Interviewer: What surface of the target does this binder cover?

Designer: A mostly helical face of the flagellar protein FliT from Rhodocyclales, where leucines and other nonpolar side chains lie among charged ones. The 68-residue minibinder lays its second helix along it, with its first helix alongside. All structures and binding outcomes here are computer predictions, not measurements.

Interviewer: The target sequence is: MLTPEICAAMYQCYASMLTAAQNNDLEALSAHEHTLAQLRMRAVEQHTPIELNRESIETMQAQIARMLEIDAQILEYVGPLLEETRKLLSGSVKDRAVRNAYRSAEF

The starting binder is: MLEELLEAYLRAIEENPDDPEIVLRVQEAFIKALIKLRRRDAKELESFYEEIGFVEKYGPDFFKKFRR

Modelled complex:
């Protein structure tokens, strides 16, 4: 079960991931994803229900909403990058195929 | 998984500075994996949000009746 402490740590990690995405910093993205995976394992390992007061519930709900927003923002940054990468790869593969076709046509 | 793809990305840049295809292929794989992780994690966040909402509405013992 997610706890207030784990939720807050995840939120800080998401904020760092957004910055890394904005800077196209793949190393930072990989490091923050690793940290996030460890935090999720800790949340899964917490089997005992924790009594949460109203303030903690409201804080966690606000943090989760912001993390979902950050996920959407990260996708907005990297989605176009993926499309551009695929476009460049498609051009490169086509150029190689044309070159190979010319070599074969020598016969 | 991102860590292995990162290592491959960095190696591709160092070993193939004039060959963009190898670097672009690893970059594509990294971004695809990242998008999959973001979508999976968003679904898990939505589940956490719902769980917290049930605890708020019905109390911390709501899920105990479904455990044995």
């Amino acid at each position: 079960m997610l706890t207030p402490e784990i939720c807050a740590a995840m939120y800080q990690c998401y904020a760092s991931m957004l910055t890394a995405a904005q800077n196209n910093d793949l190393e930072a993205l990989s490091a923050h994803e690793h940290t996030l995976a460890q935090l999720r394992m800790r949340a899964v390992e917490q089997h005992t229900p924790i009594e949460l007061n109203r303030e903690s519930i409201e804080t966690m709900q606000a943090q989760i909403a912001r993390m979902l927003e950050i996920d959407a923002q990260i996708l907005e940054y990297v989605g176009p990058l993926l499309e551009e990468t695929r476009k460049l790869l498609s051009g490169s593969v086509k150029d190689r195929a044309v070159r190979n076709a010319y070599r074969s046509a020598e016969f | 998984m991102l860590e292995e793809l990162l290592e491959a990305y960095l190696r591709a840049i160092e070993e193939n500075p004039d060959d963009p295809e190898i670097v672009l292929r690893v970059q594509e794989a990294f971004i695809k994996a990242l998008i999959k992780l973001r979508r999976r994690d968003a679904k898990e966040l939505e589940s956490f949000y719902e769980e917290i909402g049930f605890v708020e509405k019905y109390g911390p013992d709501f899920f105990k009746k479904f455990r044995r």

Each step changes the parent, the best design so far. What does E21H+L37I do?

Designer: In helix 2, binder Glu21 forms a salt bridge with target Arg96, and binder Leu37 rests on target Glu33. Predicted affinity holds steady, so the parent stays. His21 lies against target Leu89, Val93 and Arg96, perhaps replacing charge pairing with packing, while Ile37 still meets Glu33.

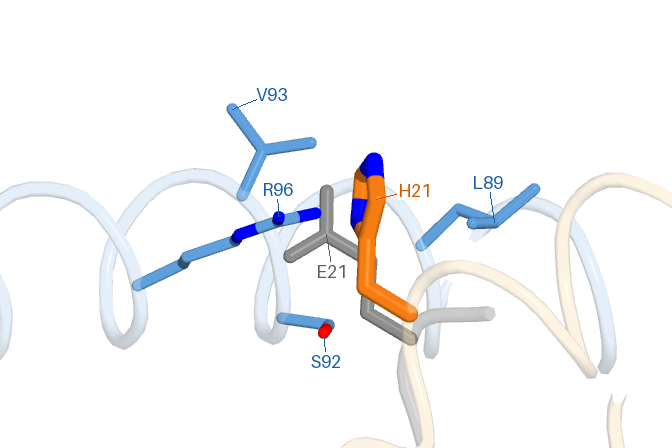
E21H, with the old side chain gray, the new one orange, and target Leu89, Ser92, Val93 and Arg96 blue. These views use one predicted model apiece and draw its polar contacts as dashes; the discussion ignores those that don't recur across predictions.

Interviewer: What about K32L+V55I?

Designer: Binder Lys32 touches target Leu82, near the like charge of Arg86; binder Val55 contacts target Met1. The predicted effect is neutral, and neither is kept. Leu32 retains Leu82 without the repulsion, but Ile55 only grazes target Met1 and Leu52, so small effects may cancel.

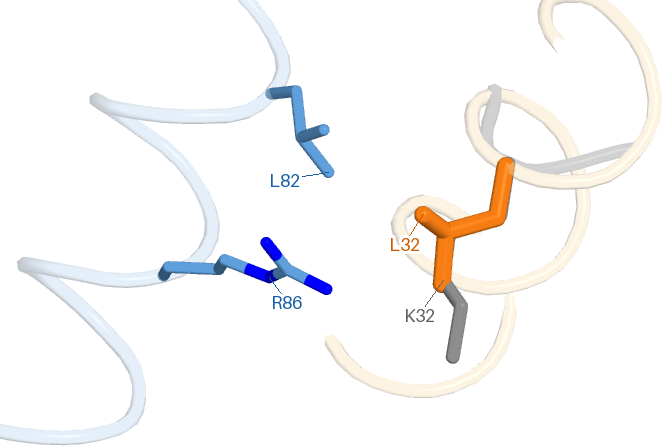
K32L beside target Leu82 and Arg86.

Interviewer: And L24A+Y49F?

Designer: Binder Leu24 covers target Thr85, Leu88 and Leu89, and binder Tyr49 lies on target Gln61 and Ile64. The pair is predicted to destabilize the complex and is dropped. Phe49 keeps both partners, but Ala24 loses Thr85, as does the hydrogen bond from binder Gln27. Alanine may be too short for this patch, though the missing tyrosine hydroxyl could also matter.

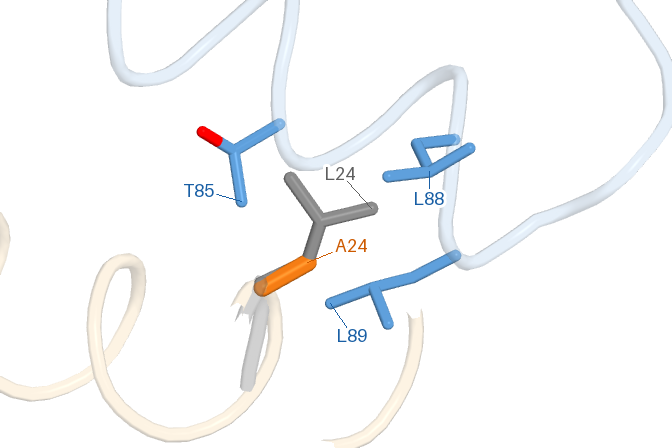
L24A with target Thr85, Leu88 and Leu89.

Interviewer: How does F30Y fare?

Designer: Binder Phe30, in helix 2, sits against target Leu26, Leu29 and Ser30. Predicted affinity falls, so phenylalanine stays. Tyr30 keeps Leu26 and hydrogen-bonds to Ser30, but loses Leu29, while binder Leu2 and Glu3 lose their hold on Ser30. The hydroxyl seems to disturb close packing more than its bond repays.

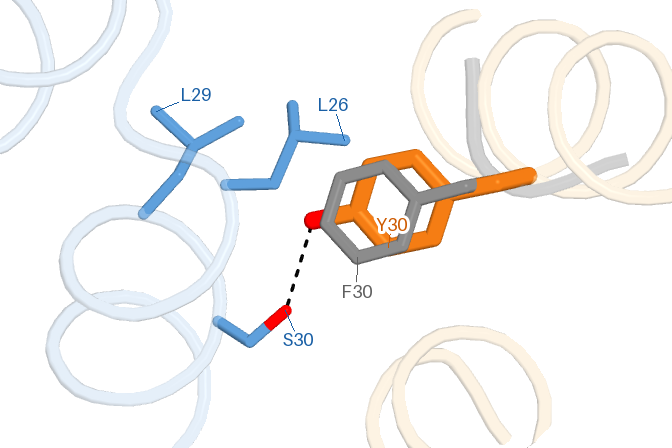
F30Y among target Leu26, Leu29 and Ser30.

Interviewer: What happens with R25L+P60A?

Designer: Binder Arg25 leans on target Leu89, close to the positive Arg96. Binder Pro60, in helix 3, skims target Pro49, Ile50 and Glu51. Predicted affinity is essentially unchanged, as is the parent. Leu25 keeps Leu89 and Ala60 remains peripheral, suggesting that the repulsion costs little.

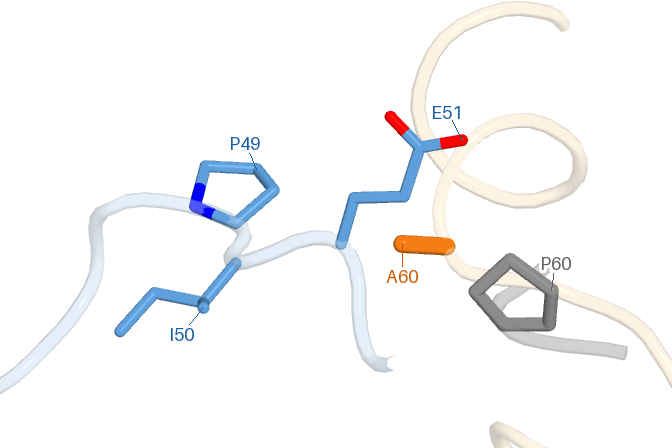
P60A near target Pro49, Ile50 and Glu51.

Interviewer: And P60I?

Designer: From that same glancing proline contact, the predicted effect is negligible, and proline remains. Ile60 reaches target Met1, but packing against a chain end, which is often mobile, may be worth little.

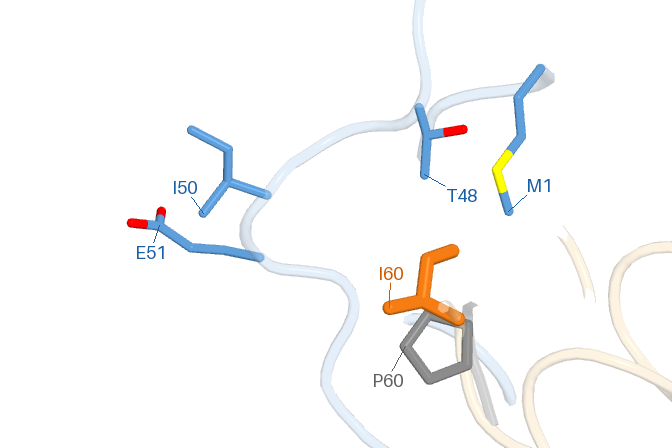
P60I with target Met1, Thr48, Ile50 and Glu51.

Interviewer: What does R67N do?

Designer: Binder Arg67, in helix 3, hydrogen-bonds to the backbone of target His47. Predicted affinity stays level, and the parent stands. Asn67 has no lasting contact, so that bond appears dispensable.

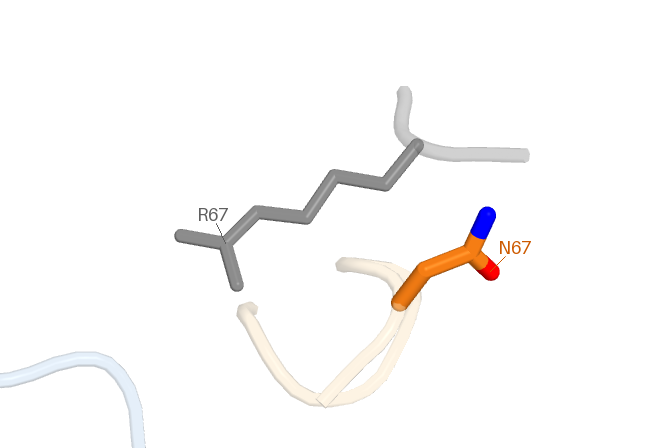
R67N, with the old binder laid onto the new pose and no target residue near enough to draw.

Interviewer: How about R38F+E44W?

Designer: Midway along helix 2, binder Arg38 lies against target Met17, Ile74 and Leu75 and forms salt bridges with Glu33 and Asp71. Binder Glu44 pairs with target Arg40. Predicted affinity decreases, and both changes are discarded. Phe38 keeps the nonpolar partners and adds target Leu29, and Trp44 rests on target Arg40 and Val44, but those salt bridges vanish. Binder Asp41 also ends up near target Asp71, a like charge. Packing probably cannot replace the charge pairing, though neither change is isolated.

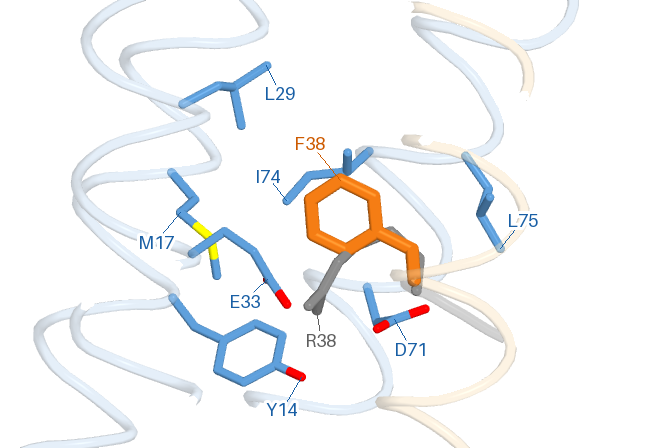
R38F amid target Met17, Leu29, Glu33, Asp71, Ile74 and Leu75.

Interviewer: And E3D+R25K?

Designer: Binder Glu3, in helix 1, hydrogen-bonds to target His34 and has a backbone hydrogen bond with Ser30; binder Arg25 touches target Leu89. The predicted effect is neutral, so neither carries forward. Asp3 bonds to both partners and Lys25 keeps Leu89, as might be expected of conservative swaps.

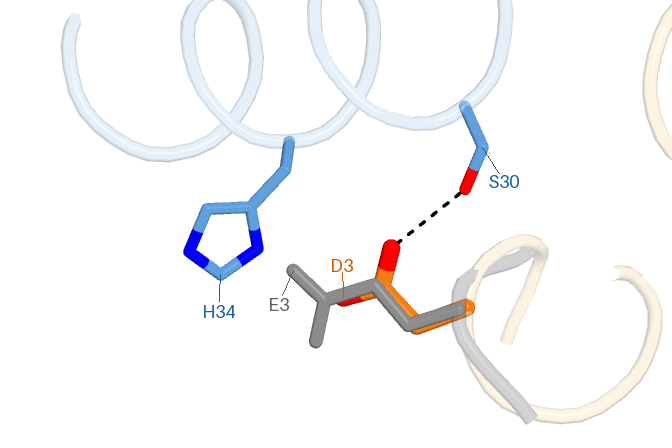
E3D beside target Ser30 and His34.

Interviewer: What about E3S?

Designer: Besides those bonds, binder Glu3 rests against target His34. Again predicted affinity hardly moves, and glutamate stays. Ser3 retains only the backbone bond with target Ser30, which suggests His34 contributes little here.

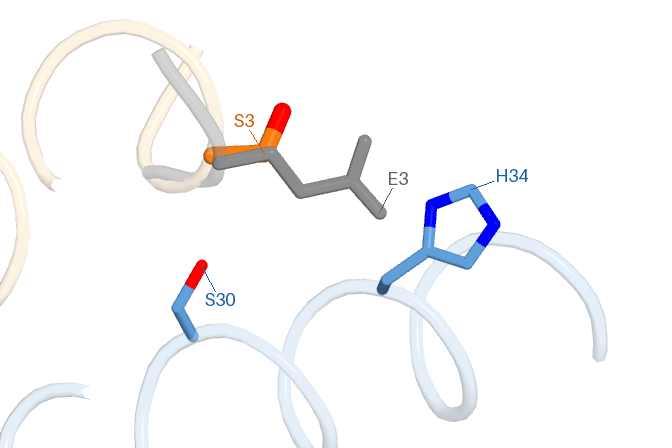
E3S beside target Ser30 and His34.

Interviewer: How does E56L fare?

Designer: Binder Glu56, toward the end of helix 2, touches target Ile57. The change is predicted to stabilize the complex, and this becomes the parent. Leu56 nestles against target Arg54, Ile57, Glu58 and Gln61, with a backbone hydrogen bond to Arg54. Binder Tyr49 gains target Ala65, while binder Ile52 loses Ile57. Leucine likely suits both the isoleucine and the carbon stems of its polar neighbors, and it removes a negative charge near Glu58.

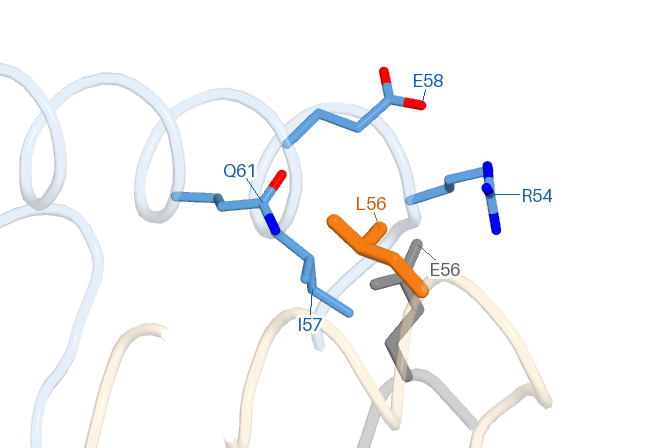
E56L with target Arg54, Ile57, Glu58 and Gln61.

Interviewer: What happens with F30Y+G53L?

Designer: Binder Phe30 contacts target Leu26, Leu29 and Ser30, while binder Gly53 just brushes target Gln61. Predicted affinity falls sharply, and the Leu56 parent stays. Tyr30 hydrogen-bonds to Ser30 and the Leu26 backbone but again loses Leu29, and binder Leu2 and Leu6 come off Ser30. Leu53 still only brushes Gln61. Tyrosine plausibly repeats its earlier harm, but the contacts do not explain the larger drop.

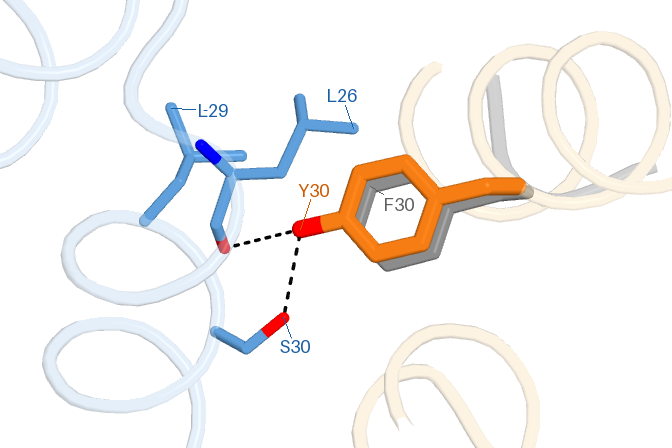
F30Y against target Leu26, Leu29 and Ser30.

Interviewer: And V26A+F48W?

Designer: Both are in helix 2, where binder Val26 has no regular target contact and binder Phe48 touches target Leu2. Predicted affinity increases, so both join Leu56 in the parent. Trp48 spans target Leu2 and Met10, while Ala26 stays off the interface. The larger ring may fill this nonpolar patch better, but alanine also favors helices, and the credit cannot be divided.

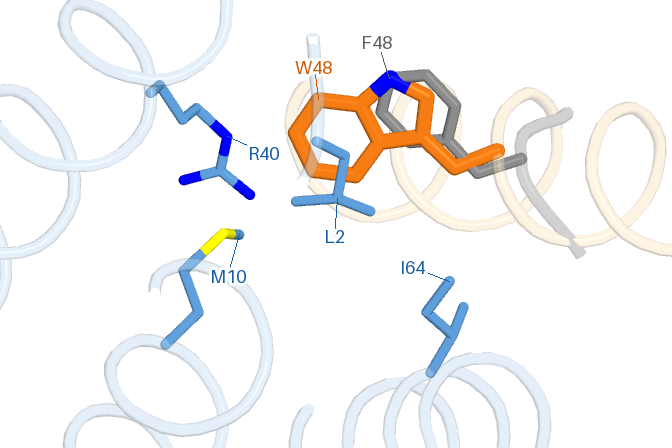
F48W with target Leu2, Met10, Arg40 and Ile64.

Interviewer: What does L10K do?

Designer: Binder Leu10, in helix 1, makes no persistent target contact. The predicted effect is neutral, and leucine remains. Lys10 forms a salt bridge with target Glu27, but water probably competes well for charges at this edge.

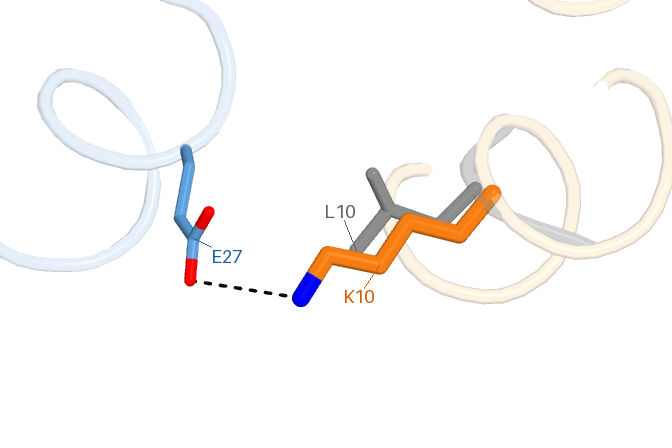
L10K beside target Glu27.

Interviewer: How about K32E+F63Y?

Designer: Binder Lys32 still lies on target Leu82 near Arg86, and binder Phe63, in helix 3, has no stable contact. Predicted affinity is about the same, so neither is adopted. Glu32 keeps Leu82 and turns repulsion into a salt bridge with Arg86, while Tyr63 stays clear. Binder Glu28 already pairs with that arginine, perhaps leaving little to gain.

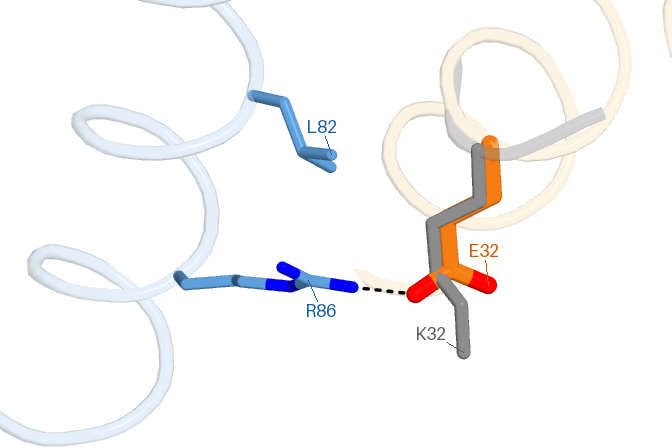
K32E with target Leu82 and Arg86.

Interviewer: And L37A+F63Y?

Designer: Binder Leu37 rests on target Glu33, and Phe63 is off the interface. No real shift in affinity is predicted, and the parent holds. Ala37 scarcely reaches Glu33, and Tyr63 finds no partner. Binder Phe30 loses target Leu29 and binder Ile31 loses target Val78, so losing Leu29 is unlikely to explain the F30Y results by itself.

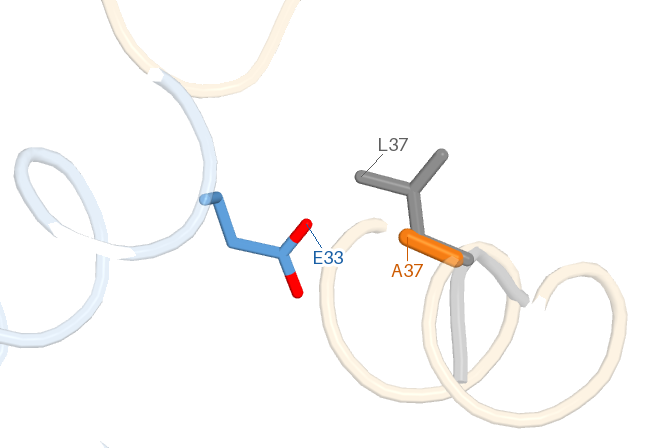
L37A next to target Glu33.

Interviewer: What about N16H+F63Y?

Designer: Neither binder Asn16, in a loop, nor Phe63 has a steady target partner. Predicted affinity remains level, and the changes are left out. His16 makes no firm contact, Tyr63 skims target Met1, Ile50 and Leu52, and binder Leu56 picks up target Gln61, apparently too little to matter.

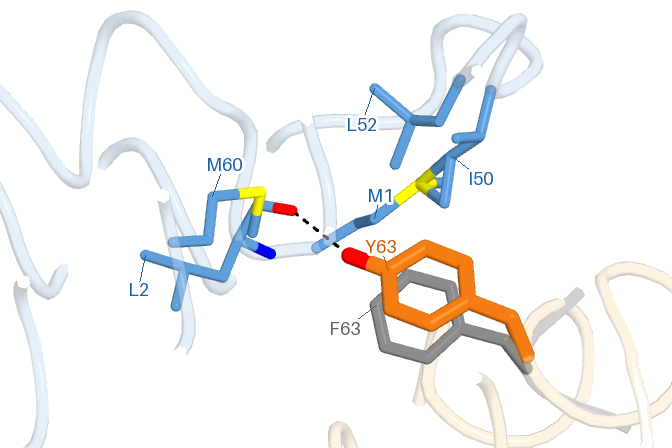
F63Y near target Met1, Leu2, Ile50, Leu52 and Met60.

Interviewer: Which design comes out best?

Designer: The one carrying V26A+F48W+E56L. It has a confidently modelled interface and higher predicted affinity than the start.

Its sequence is: MLEELLEAYLRAIEENPDDPEIVLRAQEAFIKALIKLRRRDAKELESWYEEIGFVLKYGPDFFKKFRR

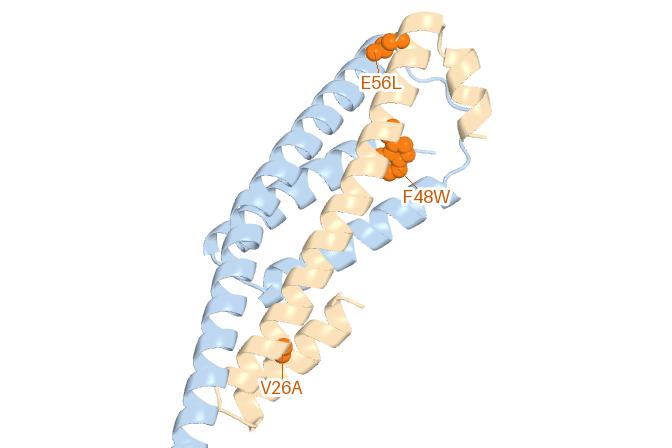
The final complex, with the target pale blue, the binder pale orange and the side chains that differ from the start as orange spheres.

Interviewer: So what does this target want from a binder?

Designer: The predictions favor a long helix with nonpolar side chains along its contact face. That means leucine at binder position 56, against target Arg54, Ile57 and Glu58, and phenylalanine at 30, against target Leu26 and Leu29. They also favor tryptophan at 48, over target Leu2 and Met10, at least together with Ala26. Binder Ile31, Ile35 and Leu45 supply further packing, though no step tests them.

Paired changes suggest keeping binder Leu24 and Tyr49, along with the charges of Arg38 and Glu44 opposite target Asp71 and Arg40. Avoid tyrosine at 30, shrinking Leu24 while removing the Tyr49 hydroxyl, and trading both those charges for aromatic rings. Binder positions 3, 21, 25, 32, 37 and those tried in helix 3 look tolerant, and extra salt bridges at the edges bring no clear predicted gain.